Side-chain changes in a minibinder against a DUF6586 family protein

The target is a DUF6586 family protein from Saccharospirillum, or possibly one domain of it. Its binding site is mostly helical and mixes nonpolar side chains with polar and charged ones.

Target sequence: MNRRGLTNALLYQARLMLTLAEQEAVPAQRQACASSFEVLAHRAWLAAQCEAAESYGVSLAPETPLSELLDAWRERRPDAWELNAVQAGLGQSGHWMQQLHRYLTHWSTGVIPEGVKKADPNRIALVSDDNQEPTNHYRRILNELQQWVDDVRAQGDHS

Starting binder, 64 residues: GLREALPGLSEEQWRDLQEIFRRNPRARATVEVYVKHFNAKNELIRSILLIFALGLIDFYRAAQ

Backbone model:
Amino acid sequence: MNRRGLTNALLYQARLMLTLAEQEAVPAQRQACASSFEVLAHRAWLAAQCEAAESYGVSLAPETPLSELLDAWRERRPDAWELNAVQAGLGQSGHWMQQLHRYLTHWSTGVIPEGVKKADPNRIALVSDDNQEPTNHYRRILNELQQWVDDVRAQGDHS
Amino acid sequence: GLREALPGLSEEQWRDLQEIFRRNPRARATVEVYVKHFNAKNELIRSILLIFALGLIDFYRAAQ
């Protein structure tokens, strides 16, 4: 019950922040809500994986880093559908799971927005492609995440 | 200020967060929006702020 409740709370909070970002006219406040969505959506994704792992008897703390979570899953249930879906998503260019994982890199290494130049690697930062559609992109990711959570829960219910 | 808005952080967590703010001005701006714009008496907003800050710290430590 704690696992599902945590996943639900994080999904709700991510949805709230995205809704606020879609409505906020002040750019700095809009960006803060969008930043919050990125972190909350990523945490919801990890929480859902921990929830799914518990149905296989793998008990992980909600803050468990993705690499540690995947290692624990591989050791206990290497053929789990949920694990295969995450690994496949992480390996597919443009997949919503890659985008969620990329938020980790964004927030752990920082984006240096102005005046400070990294060569070309920082072009994958928010600035290079964010023009008119950042919330449409986030909405798509949230919808995919919610659908994946629903699918994982439905599978656990039938096992 | 910001530390008072984030009760329950250890000294080490707070130190990490200060370094994150120095390296990532967007992270600091996000926390400031929560503190200044959203009602700090709202327990949902406080929870979201804390989860966001802890998430930043987790991401930072994973990169060390």
């Amino acid at each position: 019950m704690n696992r599902r409740g945590l996943t639900n709370a994080l999904l709700y909070q991510a949805r709230l922040m995205l809704t606020l970002a879609e409505q906020e006219a002040v750019p700095a406040q809009r960006q803060a809500c969008a930043s919050s969505f990125e972190v909350l959506a990523h945490r919801a994704w990890l929480a859902a994986q921990c929830e799914a792992a518990e149905s296989y008897g793998v008990s992980l703390a909600p803050e468990t880093p993705l690499s540690e979570l995947l290692d624990a899953w591989r050791e206990r249930r290497p053929d789990a559908w949920e694990l295969n879906a995450v690994q496949a998503g992480l390996g597919q260019s443009g997949h919503w799971m890659q985008q969620l994982h990329r938020y980790l890199t964004h927030w752990s290494t920082g984006v240096i927005p102005e005046g400070v130049k990294k060569a070309d690697p920082n072009r994958i930062a928010l600035v290079s492609d964010d023009n008119q559609e950042p919330t449409n992109h986030y909405r798509r990711i949230l919808n995919e995440l919610q659908q994946w959570v629903d699918d994982v829960r439905a599978q656990g219910d039938h096992s | 200020g910001l530390r008072e808005a984030l009760p329950g952080l250890s000294e080490e967590q707070w130190r990490d967060l200060q370094e994150i703010f120095r390296r990532n001005p967007r992270a600091r701006a996000t926390v400031e929006v929560y503190v200044k714009h959203f009602n700090a008496k709202n327990e949902l907003i406080r929870s979201i702020l804390l989860i966001f800050a802890l998430g930043l710290i987790d991401f930072y430590r994973a990169a060390q």

Every structure and binding change described here is a computational prediction, not an experimental observation.

The binder's second helix lies along target Gln29, Ala32, Ser36 and Trp107, while its third meets target Gln13, Met17, Val39, Arg43 and Trp107. Each trial mutates the best design so far, the incumbent, and is compared with it.

What happens when the binder takes Asn24→Arg/Phe52→Tyr? Predicted binding is weaker. Asn24 only grazes the target near Trp107, while Phe52 rests against target Ser36 and Val39. An added hydroxyl might fit badly there, but the variant cannot be placed reliably, and neither mutation can be blamed alone.

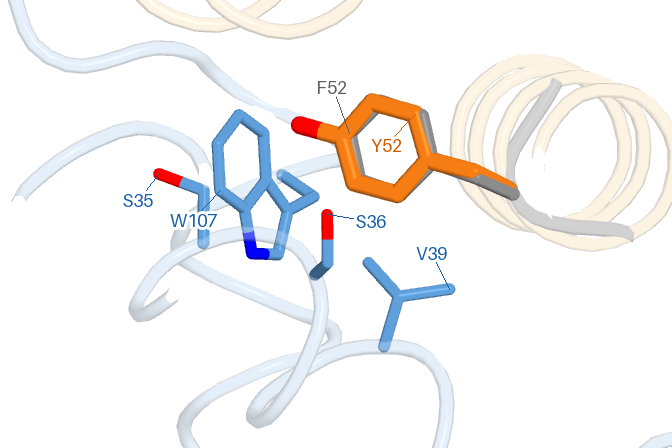
Phe52→Tyr, overlaid on the earlier design's pose near target Ser36, Val39 and Trp107, with the old side chain gray, the new one orange and target residues blue. Each close-up shows one of several predicted models, with close polar atoms joined by dashes; some don't hold up in repeat predictions, and the text doesn't count them.

How does Ala40→Leu/Leu44→Glu fare? It is predicted to boost binding greatly and becomes the incumbent. Binder position 40, in a loop, has no lasting target contact with either side chain. In the third helix, Leu44 lies against target Leu16, whereas Glu44 leans on target Tyr12 and hydrogen-bonds to it. A carboxylate suits a tyrosine hydroxyl, which may explain the gain, though the two mutations are not tested apart.

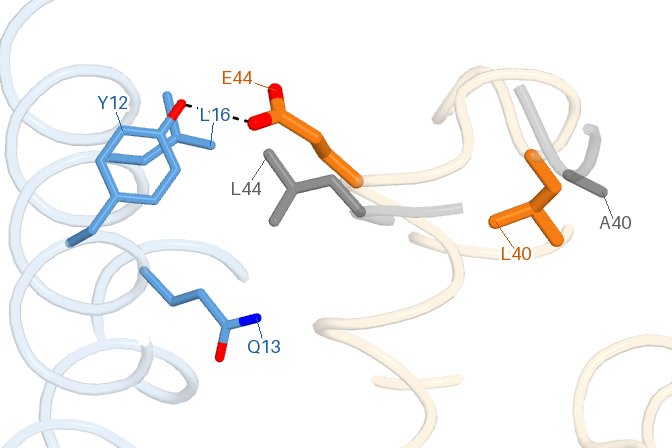
Ala40→Leu/Leu44→Glu, with target Tyr12, Gln13 and Leu16.

What of Leu56→Gly/Ala63→Ser, both in the third helix? This is a far poorer predicted binder. Leu56 covers target Trp107, which glycine hardly reaches, and Ser63 gives up alanine's contact with target Ser108. Binder Arg26 also leaves Trp107, although binder Ile20 and Asn24 gain contacts there. Lost nonpolar packing and glycine's tendency to loosen helices are plausible causes, but Ser63 may contribute.

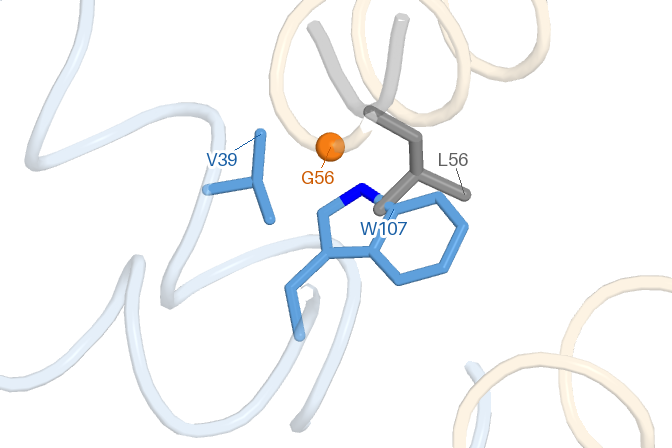
Leu56→Gly, with target Val39 and Trp107.

Where does Tyr60→Ala leave us? It is expected to enhance affinity and is carried forward. Tyr60, in the third helix, has no stable hold on the target. Ala60 brushes target Ser108, and binder Ala62 now meets target Pro65. Removing the bulky ring perhaps lets this end of the helix settle more comfortably.

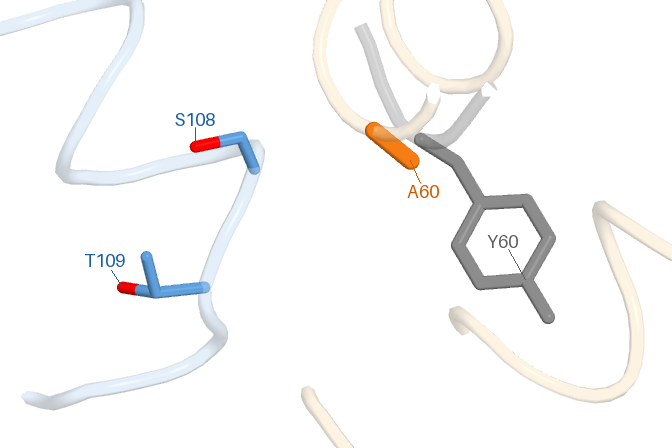
Tyr60→Ala, with target Ser108 and Thr109.

What would you expect from Phe38→His? It is predicted to be severely damaging. From the loop between the second and third helices, Phe38 presses on target Gln29 and Cys33. The smaller, more polar histidine may be a poor substitute in that packing, though there is no dependable model of the variant complex to check.

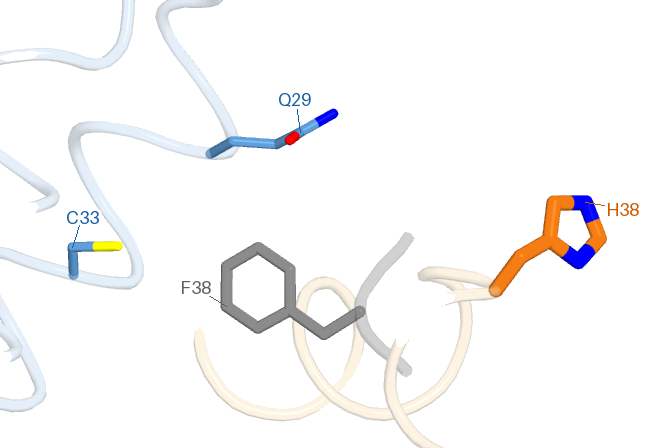
Phe38→His, overlaid on the earlier design's pose, with target Gln29 and Cys33.

What does Gln13→Glu do in the binder's first helix? Predicted binding is about the same, so the incumbent stays. Neither side chain engages the target consistently, and the new charge presumably lies too far away to matter.

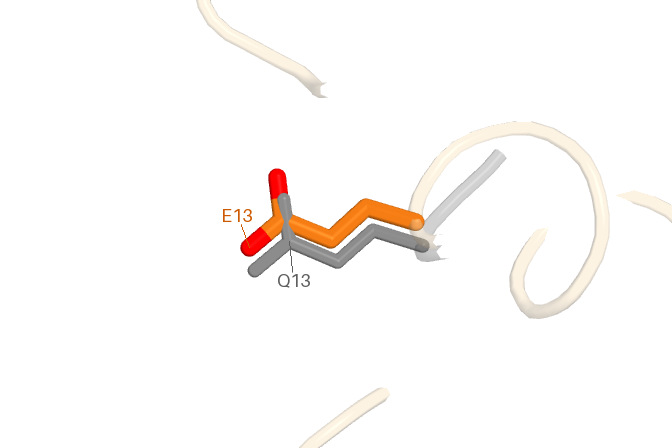
Binder Gln13→Glu, with no target residue near enough to draw.

And Thr30→Val/His37→Asp, in the second helix? The pair is predicted to be tolerated, without displacing the incumbent. Valine, similar in shape to threonine, keeps the contact with target Ala32 and adds one with target Trp107, which binder Phe52 loses. Asp37 meets target Gln29 as histidine does.

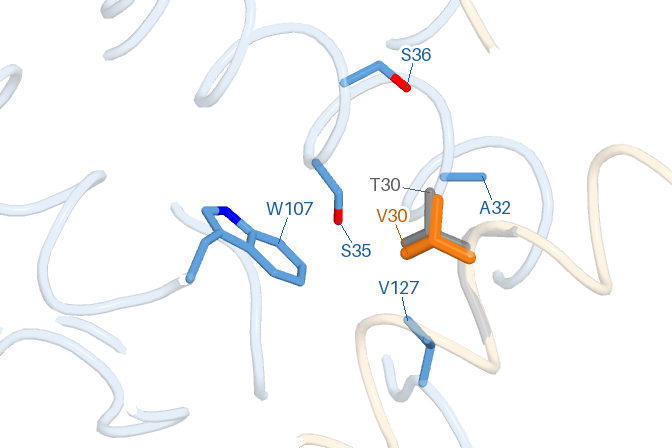
Thr30→Val, with target Ala32, Ser35, Ser36 and Trp107.

What follows from Ile48→Asn/Gly55→Glu, in the third helix? Predicted binding is much weaker. Ile48 sits against target Gln13 and Met17; Asn48 keeps Met17 and hydrogen-bonds to target Gln13 and Ser36. Gly55 scarcely reaches target Val39 and Arg43, whereas Glu55 contacts both and forms a salt bridge with the arginine. These apparently favorable contacts do not explain the loss. Crowding, or the cost of stripping water from polar groups, might.

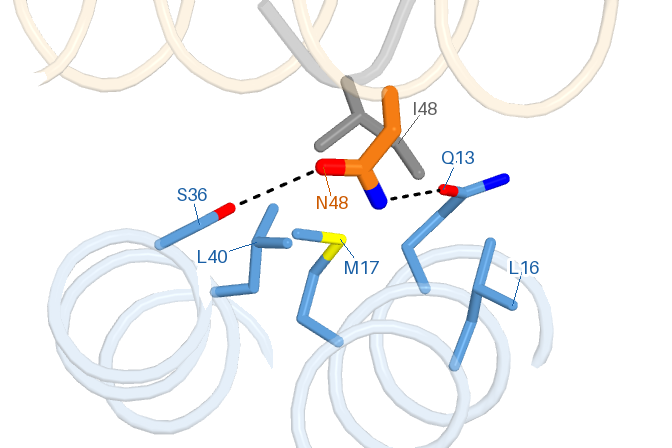
Ile48→Asn, with target Gln13, Met17 and Ser36.

How does His37→Asp behave alone? Expected affinity is essentially unchanged, and the mutation is not kept. Both side chains lie against target Gln29, suggesting that this contact needs neither a ring nor a particular charge.

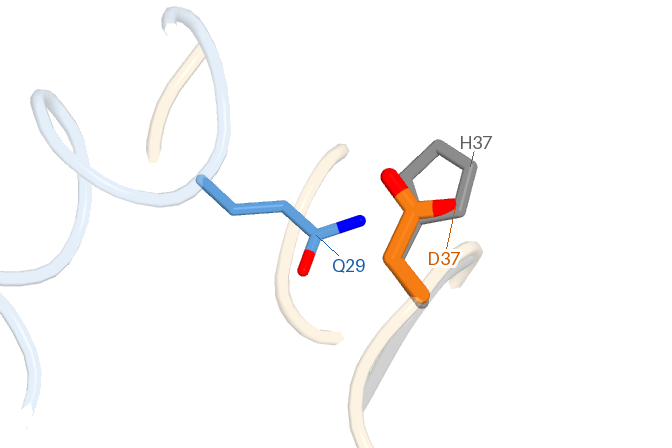
His37→Asp, with target Gln29.

What comes of Ile51→Asn, midway along the third helix? It gives a better predicted binder, the new incumbent. Isoleucine touches target Leu10 and Leu40. Asparagine keeps Leu10 and hydrogen-bonds to target Gln13 and Arg43, reaching the latter through its backbone too. Binder Ser47 gains a hydrogen bond to target Gln13, while binder Asp58 loses its salt bridge to Arg43. An amide, able to donate and accept hydrogen bonds, seems well matched to these polar neighbors.

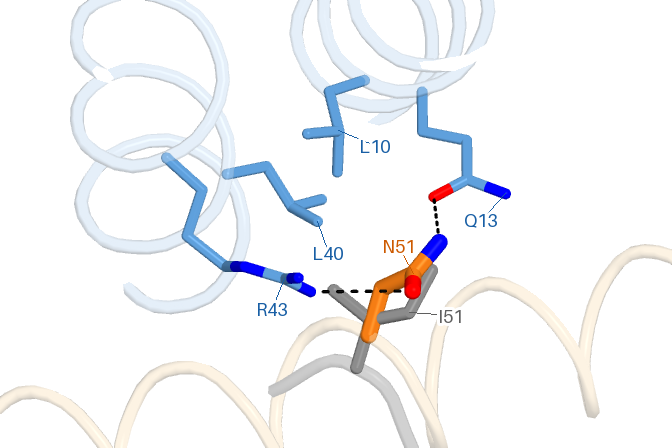
Ile51→Asn, with target Leu10, Gln13, Leu40 and Arg43.

How about Phe38→Tyr? Predicted binding hardly moves, and phenylalanine stays. Packing against target Cys33 gives way to glancing contact with it and target Leu20. Meanwhile, target Arg43 trades its hydrogen bonds with binder Asn51 for a salt bridge with binder Asp58. Set beside the histidine result, this suggests that a six-membered aromatic ring suits the loop.

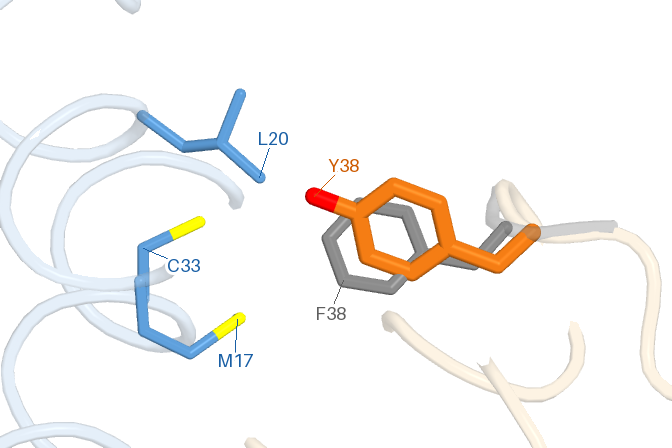
Phe38→Tyr, with target Met17, Leu20 and Cys33.

What is the effect of Ser47→Ala? It is predicted to be neutral, leaving the incumbent in place. Alanine cannot make serine's hydrogen bond from the third helix to target Gln13, so that bond probably adds little, perhaps because water serves as well.

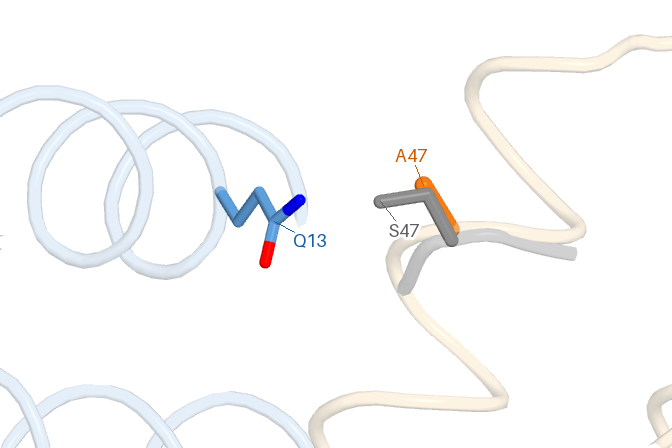
Ser47→Ala, with target Gln13.

Does Val33→Ser change anything? Expected affinity stays level, and valine is retained. Its packing against target Gln29 and Ala32 is replaced by a hydrogen bond to the backbone of target Ala28. Binder Phe38 picks up contact with Ala32, which may help compensate.

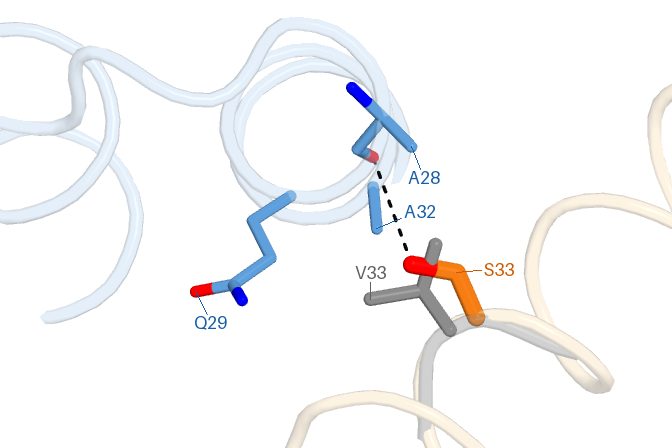
Val33→Ser, with target Ala28, Gln29 and Ala32.

What does Ile48→Asn do by itself? It is predicted to be tolerated but is not adopted. Asparagine rests on target Gln13 and Met17, as isoleucine does. This points toward Gly55→Glu, or the combination, as the source of the earlier large loss, although the binder now also carries Asn51, so the comparison is imperfect.

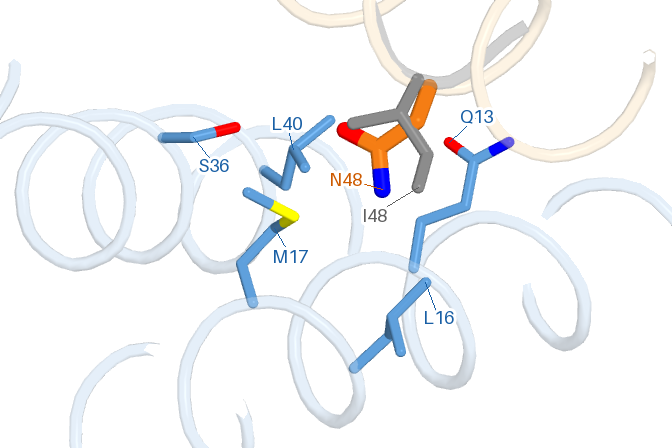
Ile48→Asn, with target Gln13, Leu16 and Met17.

Where would you place Tyr34→Trp/Ile48→Thr? Predicted binding roughly matches that of the incumbent, which remains. In the second helix, Trp34 preserves tyrosine's hydrogen bond to target Ser36 and adds contact with target Met17. Thr48 maintains the packing against target Gln13 and Met17. Each replacement appears able to do its predecessor's job.

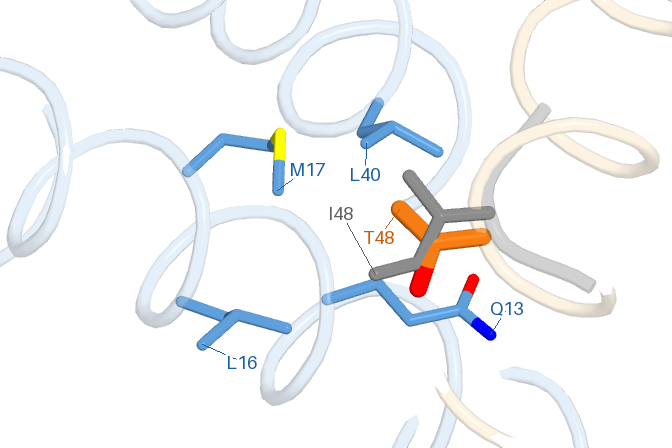
Ile48→Thr, with target Gln13, Leu16, Met17 and Leu40.

What happens with Val33→Ala? It is expected neither to enhance nor to reduce affinity appreciably, and is set aside. Valine's contacts with target Gln29 and Ala32 shrink to a light touch on target Ala28 and Ala32. Binder Phe38 again reaches Ala32, and as with serine, valine's bulk seems dispensable.

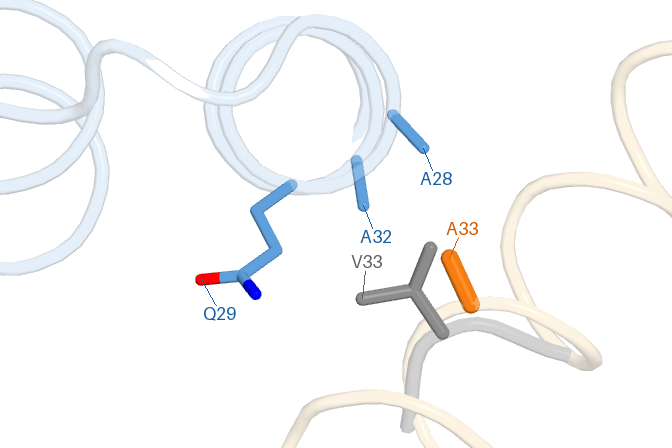
Val33→Ala, with target Ala28, Gln29 and Ala32.

The best design overall carries Ala40→Leu/Leu44→Glu/Ile51→Asn/Tyr60→Ala. Its predicted binding is much stronger than that of the starting binder, and its interface is modelled with confidence.

Final sequence: GLREALPGLSEEQWRDLQEIFRRNPRARATVEVYVKHFNLKNEEIRSILLNFALGLIDFARAAQ

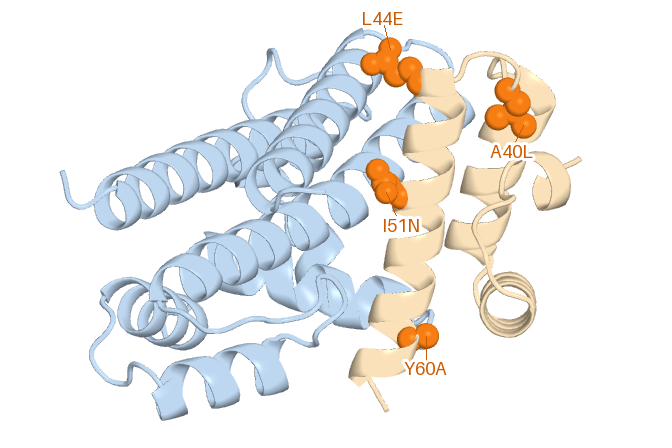
The whole final complex, with the target pale blue, the binder pale orange and side chains that differ from the start as orange spheres.

What, then, does this target want? The predictions favor a nonpolar face, with binder Phe52, Leu56 and Phe59 around target Trp107 and Val39, and phenylalanine or tyrosine at binder position 38 near target Cys33. They also favor well-placed polar groups: binder Asn51 between target Gln13 and Arg43, and binder Glu44, tested only together with Leu40, beside target Tyr12. Alanine is preferred to tyrosine at binder position 60, while positions 30, 33, 34, 37, 47 and 48 allow some variety.

In the binder, the predictions argue against histidine at position 38 and against three pairs: Asn24→Arg/Phe52→Tyr, Leu56→Gly/Ala63→Ser and Ile48→Asn/Gly55→Glu. Keeping Gly55 is the cautious choice, since added hydrogen bonds and salt bridges do not by themselves ensure stronger predicted binding.